How does a protein grip a site where aromatic rings lie among charged and polar groups? That is the problem posed by vertebrate low molecular weight phosphotyrosine protein phosphatase: covering its greasy surfaces without leaving a buried charge unpaired. Our binder is a nanobody, numbered sequentially along its chain, as is the target. Every structure here is computed, and each outcome comes from comparing predicted interfaces rather than from measurement.

The target: MKRRVLFVCFGNTCRSPMAEAIFKKLVAERGISDQWDADSAGTSNFALGCQPDNRALGCLARHGLSSNHRGRQITKSDFMEFDYIFCMDTRNLSLLEQFSKDFVNAKAHPLLLGSLDPHEELIISDPFNGGSREYERAYEQCLRCIQAFLSTHS

The starting nanobody: QVQLQESGGGLVQAGGSLRLSCAASGRTFSTYMFGWFRQAPGKEREFVAAINAGGNRTNYADSVKGRFTISRDNAKNTVYLQMNSLKPEDTAVYYCAAVDEEEVLSEYEYWGQGTQVTVSS

The predicted pose of the binder on its target:
């Protein structure tokens, strides 16, 4: 059966949809799409039903990627159904740990995506109030972390 | 006790502008995000715009992007929706809503009574 990865940020409009798109591209390029599923969610209901931020879509497009994701909030069932839950910063992690602290038989526990970064850049900062440089940095951080993840789990 | 009160609705010609206000009372809303929703007769309530607690992140429904601007004034405990280039399809009752950003999986907890916006052709 497929292993499932969930990427989480605050709004599910910038960082987590980019990470999801990157993951899907990498598994396709490696010919392992039949082994992996990916999705993304927010810690909040900030953007329920909305497409990703246009600047995140623009960043993805510069790298030949796209996203059809619609924003959603993480649920208790996500912890029971996903094998991996990766979030972007310490605020995300704190909220997810608090939310899931009493879950019995959870399949996944939240971890910082940046904990996988070979460059040891632990925090993938929110690019919302930055420019294209901040979106590109977040993209590159997600890419390195996901490459590292797949190299150790293939 | 938390209360949200919308104001600023009314009748306006297509192409015109309105500014809605949502006054919050009963506590400090420094950790709350706010949203605007709207409901036309016979339709489900739909998302319009949201602003985070810090006021530095905003999000908009595709149908209003570029025409509507959400903002907040924490000193006045008030959230605004500036609506420009109004269209007849923007006709609806507009609701303000609030939820604490520090509670994952919280639905919007507080809702205003709504204010009618009518856009004539």
């Amino acid at each position: 059966m497929k292993r499932r990865v969930l990427f989480v940020c605050f709004g599910n409009t910038c960082r987590s949809p980019m990470a999801e798109a990157i993951f899907k591209k990498l598994v396709a390029e490696r010919g392992i799409s039949d082994q992996w599923d990916a999705d993304s969610a927010g810690t909040s209901n900030f953007a329920l039903g909305c497409q990703p931020d246009n600047r995140a879509l623009g960043c993805l497009a510069r790298h030949g990627l796209s996203s059809n994701h619609r924003g959603r909030q993480i649920t208790k069932s996500d912890f029971m159904e996903f094998d991996y839950i990766f979030c972007m910063d310490t605020r995300n992690l704190s909220l997810l740990e608090q939310f899931s602290k009493d879950f019995v038989n959870a399949k996944a526990h939240p971890l910082l995506l940046g904990s996988l970064d070979p460059h040891e850049e632990l925090i993938i900062s929110d690019p919302f109030n930055g420019g294209s440089r901040e979106y590109e940095r977040a993209y590159e951080q997600c890419l390195r972390c996901i490459q590292a993840f797949l190299s150790t789990h293939s | 006790q938390v209360q949200l009160q919308e104001s600023g609705g009314g009748l306006v010609q297509a192409g015109g502008s309105l500014r809605l206000s949502c006054a919050a009372s009963g506590r400090t809303f420094s950790t709350y995000m706010f949203g605007w929703f709207r409901q036309a007769p016979g339709k489900e309530r739909e998302f319009v715009a949201a602003i985070n607690a810090g006021g530095n992140r905003t999000n908009y429904a595709d149908s209003v992007k570029g025409r509507f601007t959400i903002s907040r004034d924490n000193a006045k405990n008030t959230v605004y929706l500036q609506m420009n280039s109004l269209k007849p399809e923007d006709t609806a009752v507009y609701y303000c809503a609030a939820v604490d950003e520090e509670e994952v999986l919280s639905e919007y907890e507080y809702w205003g009574q709504g204010t009618q916006v009518t856009v004539s052709s």

Initially, the binder's CDR2 lies against target F10, F46 and F128, its R57 pairs with target D126, and CDR3 reaches target I74 and F99. Replacements always refer to the binder, and each variant is made from, and compared with, the running best.

What happens with R57K and N59K in CDR2, plus L105F in CDR3? The modelled interaction gets much weaker. Previously R57 paired with target D126, N59 lay against target F46 and A47, and L105 met target I74 and F99. The variant has no reliable predicted pose, so we cannot trace the loss to one replacement.

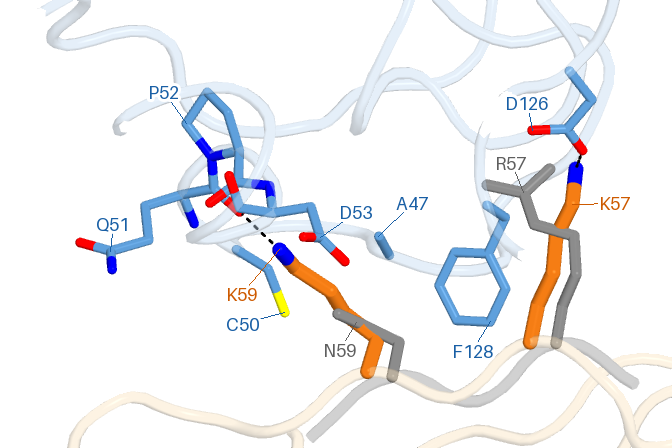
R57K and N59K near target A47, C50, D126 and F128, with old side chains gray, new ones orange and target residues blue. These views use one predicted model apiece and draw its polar contacts as dashes; the text goes by what most predictions agree on, which may be fewer bonds.

How about E102Y in CDR3? The modelled interaction is essentially unchanged. The glutamate only grazes target R91, while tyrosine rests against it. Rings can stack on arginine, but this contact brings no evident gain, and we keep the starting design.

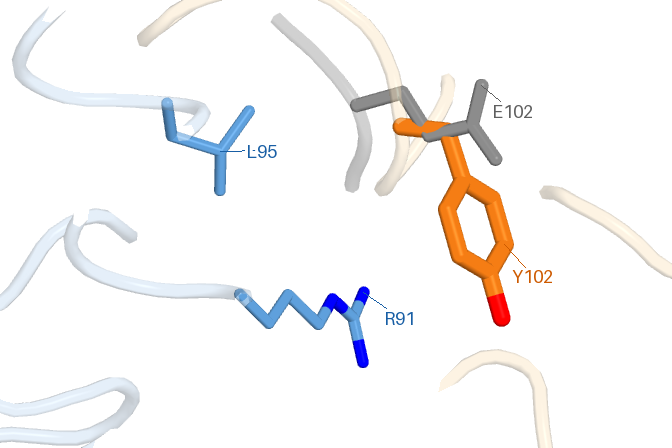
E102Y beside target R91 and L95.

What do I51V and N59D do in CDR2? Together they are expected to hurt. Position 51 just brushes target F46 either way, and D59 retains asparagine's contacts with target F46 and A47. A charge against these nonpolar side chains may be costly, though neither replacement is isolated.

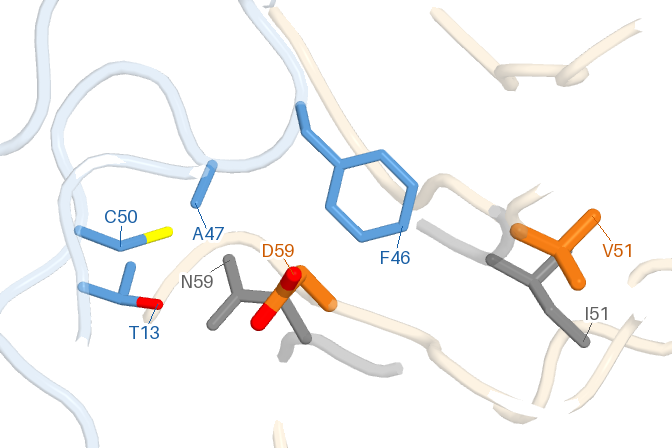
N59D and I51V near target T13, F46, A47 and C50.

And N59M alone? The modelled interaction gets weaker. Methionine keeps target F46 and A47 and also reaches T13 and C50. Touching more is evidently not enough; perhaps this spot prefers a compact polar group.

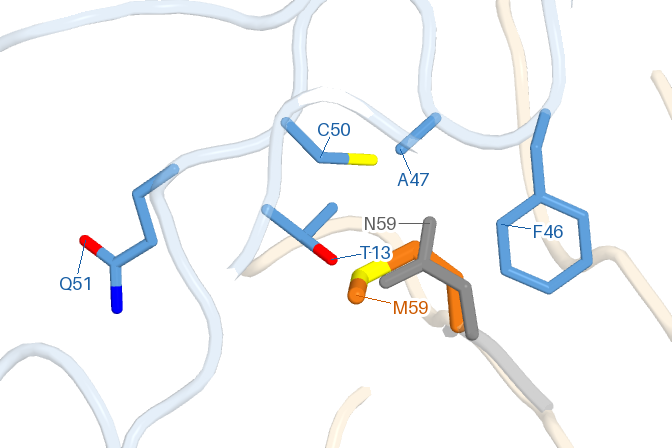
N59M among target T13, F46, A47 and C50.

What follows from A50W and N52W in CDR2? They are expected to hurt badly. A50 sat against target F46, and N52 skimmed target F10 and F46. With two tryptophans no dependable pose emerges, plausibly because there is too little room.

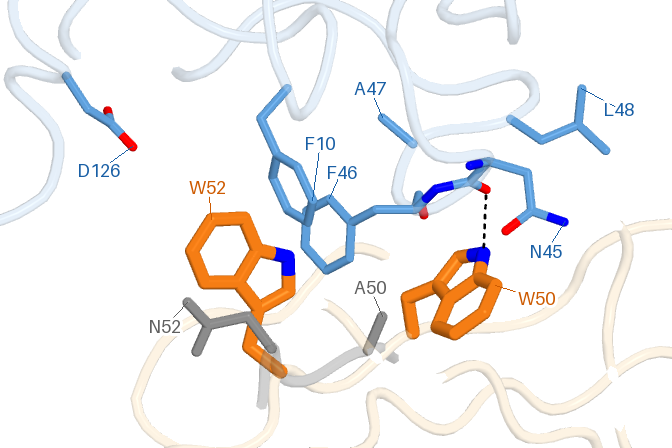
A50W and N52W near target F10, N45, F46 and A47.

Where does T58Y, also in CDR2, take us? The modelled interaction gets stronger, and this variant becomes the running best. Threonine hardly reached target F46 and F128, whereas tyrosine settles against F128, and the binder's framework F47 gains target F46. Contact between aromatic rings is a likely source of the benefit.

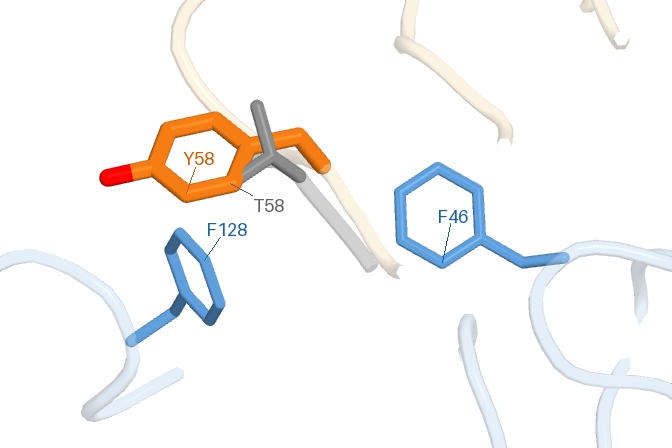
T58Y with target F46 and F128.

What if we reverse a charge with R57E? This is expected to hurt. Arginine formed a salt bridge with target D126 and a hydrogen bond to target T13, despite the nearby positive R15. Glutamate loses both and puts its negative charge beside D126, suggesting that the acid matters more here than R15.

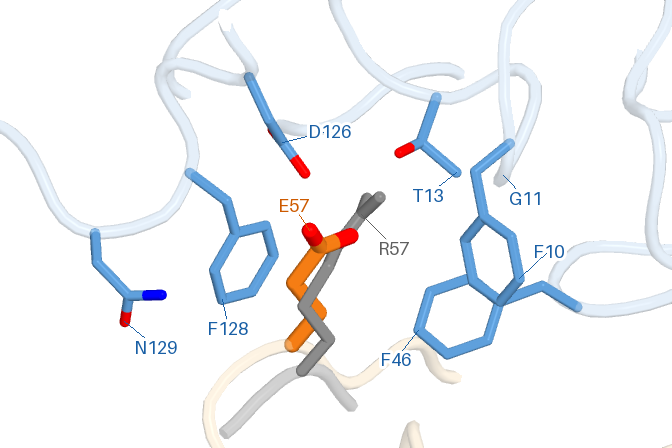
R57E near target T13, F46, D126 and F128.

How do Y58V and L105F fare? The modelled interaction weakens. Valine gives up the ring's close contact with target F128, while position 105 trades target T43, I74 and F99 for Q73. Either loss could be responsible.

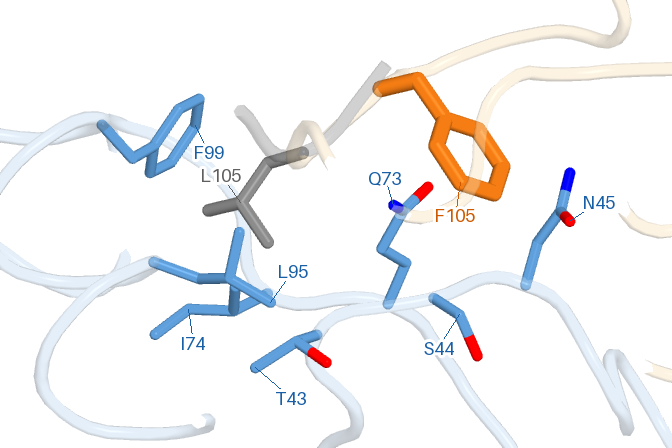
L105F near target T43, Q73, I74 and F99.

Suppose L105F is paired with I51L? The pair is expected to hurt. Position 51 remains at the fringe of target F46, and F105 keeps target I74 and F99 while exchanging T43 for Q73. A rigid ring may fit less well than leucine, but L105F is never tested alone.

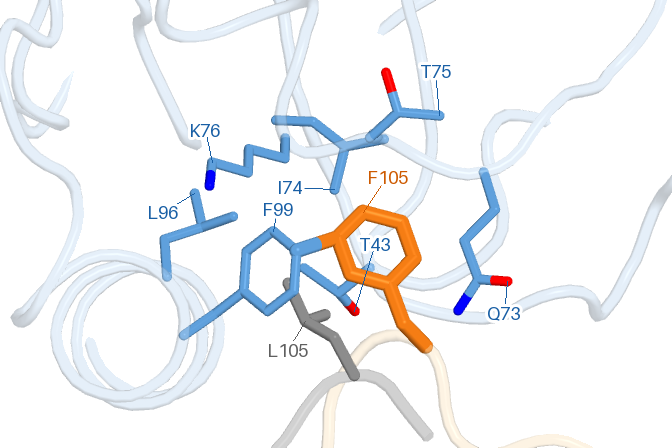
L105F with target T43, Q73, I74 and F99.

What about E102T and E103D in CDR3? The modelled interaction holds about level. Position 102 stays in light contact with target R91 and now brushes L95, while 103 loses its faint touch on L95. Both seem peripheral here, and the T58Y design remains the running best.

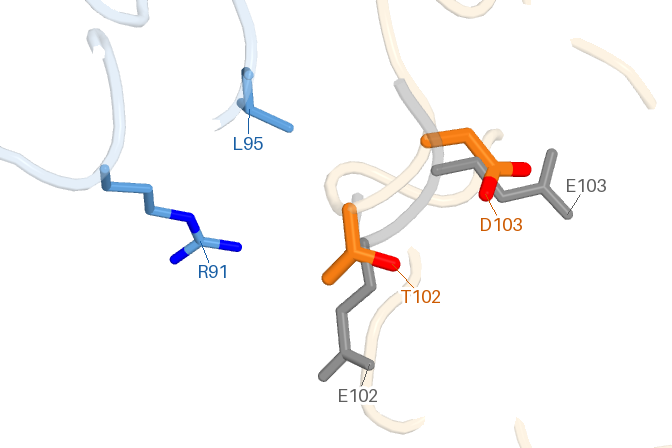
E102T and E103D near target R91 and L95.

What comes of combining R57K, N59S and, in CDR3, V104I? The combination is expected to help, and all three are carried forward. Lysine loses the hydrogen bond to target T13 but keeps the D126 salt bridge and adds F10. S59 hydrogen-bonds to the backbone of target F46, and I104 adds target L95 to valine's Q98 and F99. The binder's E101 also pairs with target R91. We cannot divide the credit.

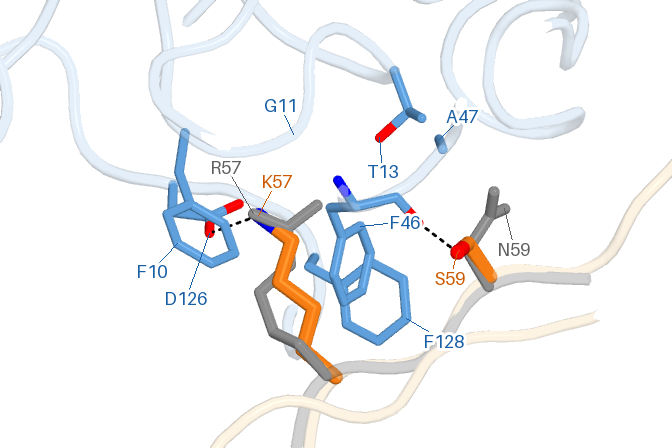
R57K and N59S among target F10, T13, F46, D126 and F128.

What is the effect of I51M with K57V? The modelled interaction gets weaker. Position 51 still scarcely meets target F46. Valine keeps target F46 and F128 but loses F10 and the D126 salt bridge, which makes it the likelier cause.

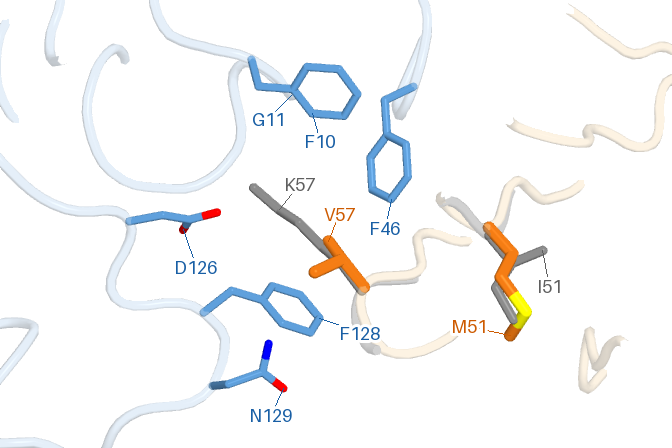
K57V and I51M near target F10, F46, D126 and F128.

How does A50L play out? The modelled interaction gets far weaker. Leucine touches target F46 just as alanine did, but the binder's F47 loses target F46, A47 and L48. The extra bulk probably pushes the surfaces apart, consistent with the earlier tryptophan variant.

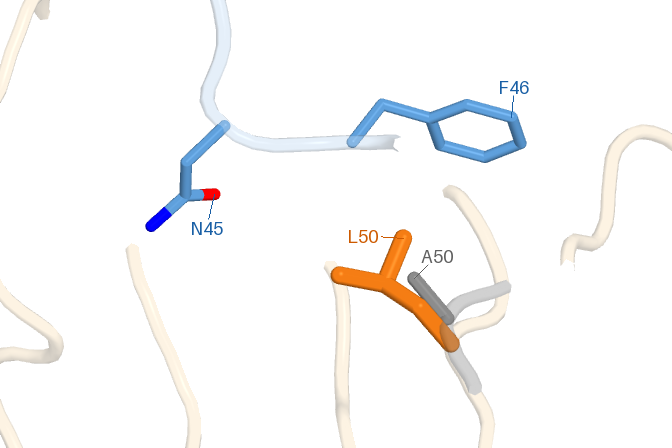
A50L beside target N45 and F46.

Does E103L alter anything? The modelled interaction stays about the same. Neither glutamate nor leucine has a lasting contact with the target, so the change of chemistry has little to act on, and it is not kept.

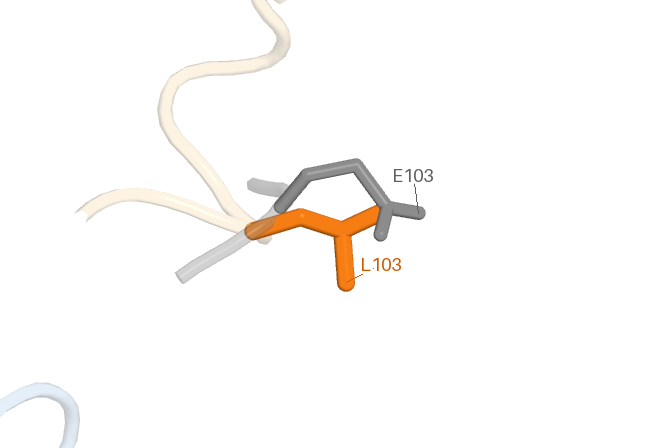
E103L, with no target residue close enough to be drawn.

What should we expect from N56D and Y58S in CDR2, with E107Y in CDR3? The set is expected to hurt. D56 still hydrogen-bonds to target N129 but no longer nestles against it, S58 barely reaches target F128, and position 107 loses its slight touch on target N45. Removing the ring at 58 is a plausible cause, though not an isolated one.

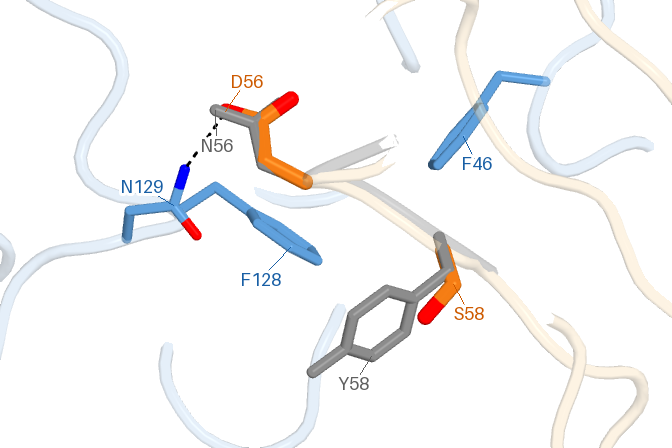
N56D and Y58S near target F46, F128 and N129.

What about S59N together with E103L? The modelled interaction strengthens, giving a new running best. Asparagine keeps serine's contacts, including the hydrogen bond to the backbone of target F46, and L103 just grazes target L95. Elsewhere, binder N52 gains target F10 and binder E102 pairs with target R91. Since E103L alone made no difference, S59N or the pairing seems responsible, though the local contacts do not explain why.

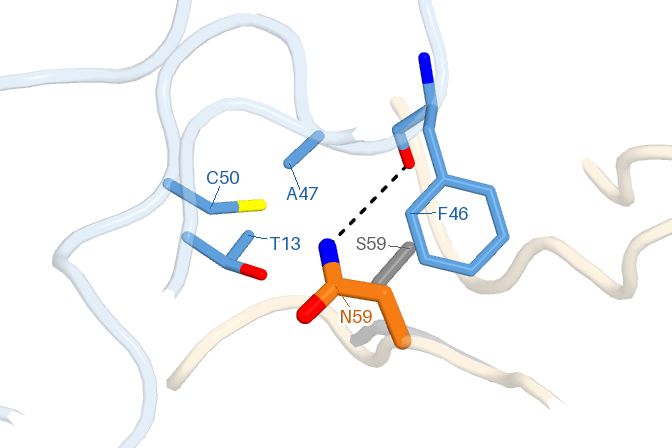
S59N with target T13, F46, A47 and C50.

Where do I51T, K57D and I104L lead? The modelled interaction becomes much weaker. Position 51 remains marginal, but D57 turns the salt bridge with target D126 into a meeting of like charges. L104 loses target L95 and L96, and binder E102 parts from target R91. Repulsion and a poorer hydrophobic fit may both contribute.

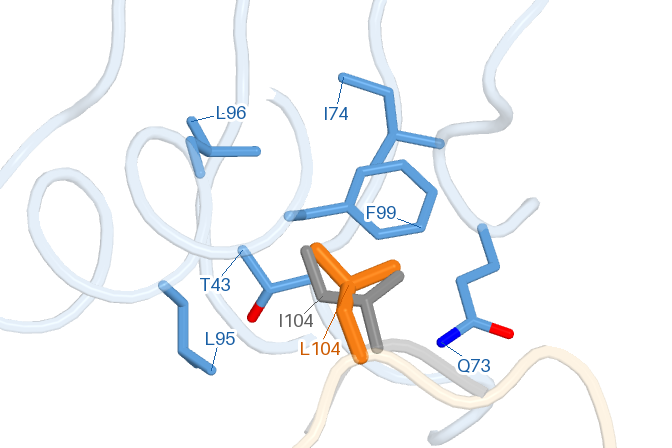
I104L among target T43, Q73, I74, L95, L96 and F99.

And M33Y in CDR1 with E101D in CDR3? They are expected to hurt greatly. Y33 adds target F10 to methionine's contact with F46, while D101 leaves F10 to form a salt bridge and a backbone hydrogen bond with target R91. Binder N52 shifts from target F10 to F46. These plausible-looking contacts do not explain so large a loss.

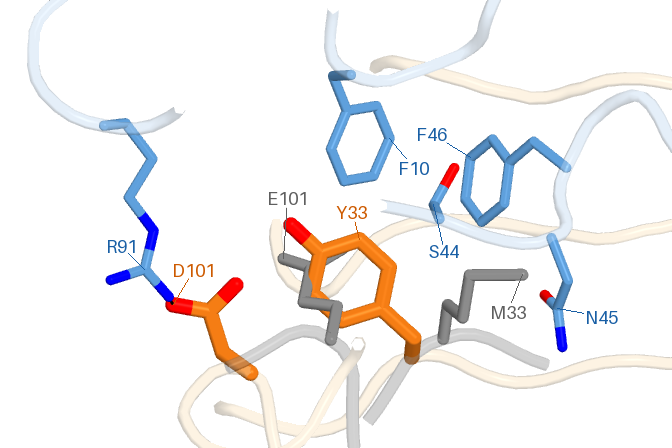
M33Y and E101D near target F10, F46 and R91.

The best design overall carries R57K, T58Y, E103L and V104I, with position 59 back to asparagine. Its predicted interaction is far stronger than that of the starting design, and its interface is modelled with confidence.

Its sequence: QVQLQESGGGLVQAGGSLRLSCAASGRTFSTYMFGWFRQAPGKEREFVAAINAGGNKYNYADSVKGRFTISRDNAKNTVYLQMNSLKPEDTAVYYCAAVDEELILSEYEYWGQGTQVTVSS

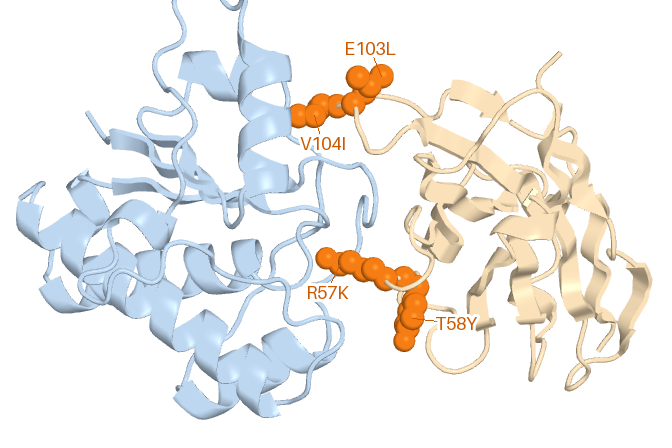
The final complex, with the target pale blue, the binder pale orange and side chains that differ from the start as orange spheres.

So what does this target want? In CDR2, the predictions favor a long, positive side chain at 57 to pair with target D126, an aromatic ring at 58 against target F128, a small residue at 50 against target F46, and a compact, neutral polar one at 59, with asparagine the best of those tried.

In CDR3 they favor isoleucine at 104, against target I74, L95, L96 and F99, and keeping leucine at 105, although both preferences come from combined replacements. The same caution applies to retaining M33 and E101. Positions 102 and 103 appear more tolerant. The predictions argue against an acid at 57, bulk at 50, and a long or charged side chain at 59.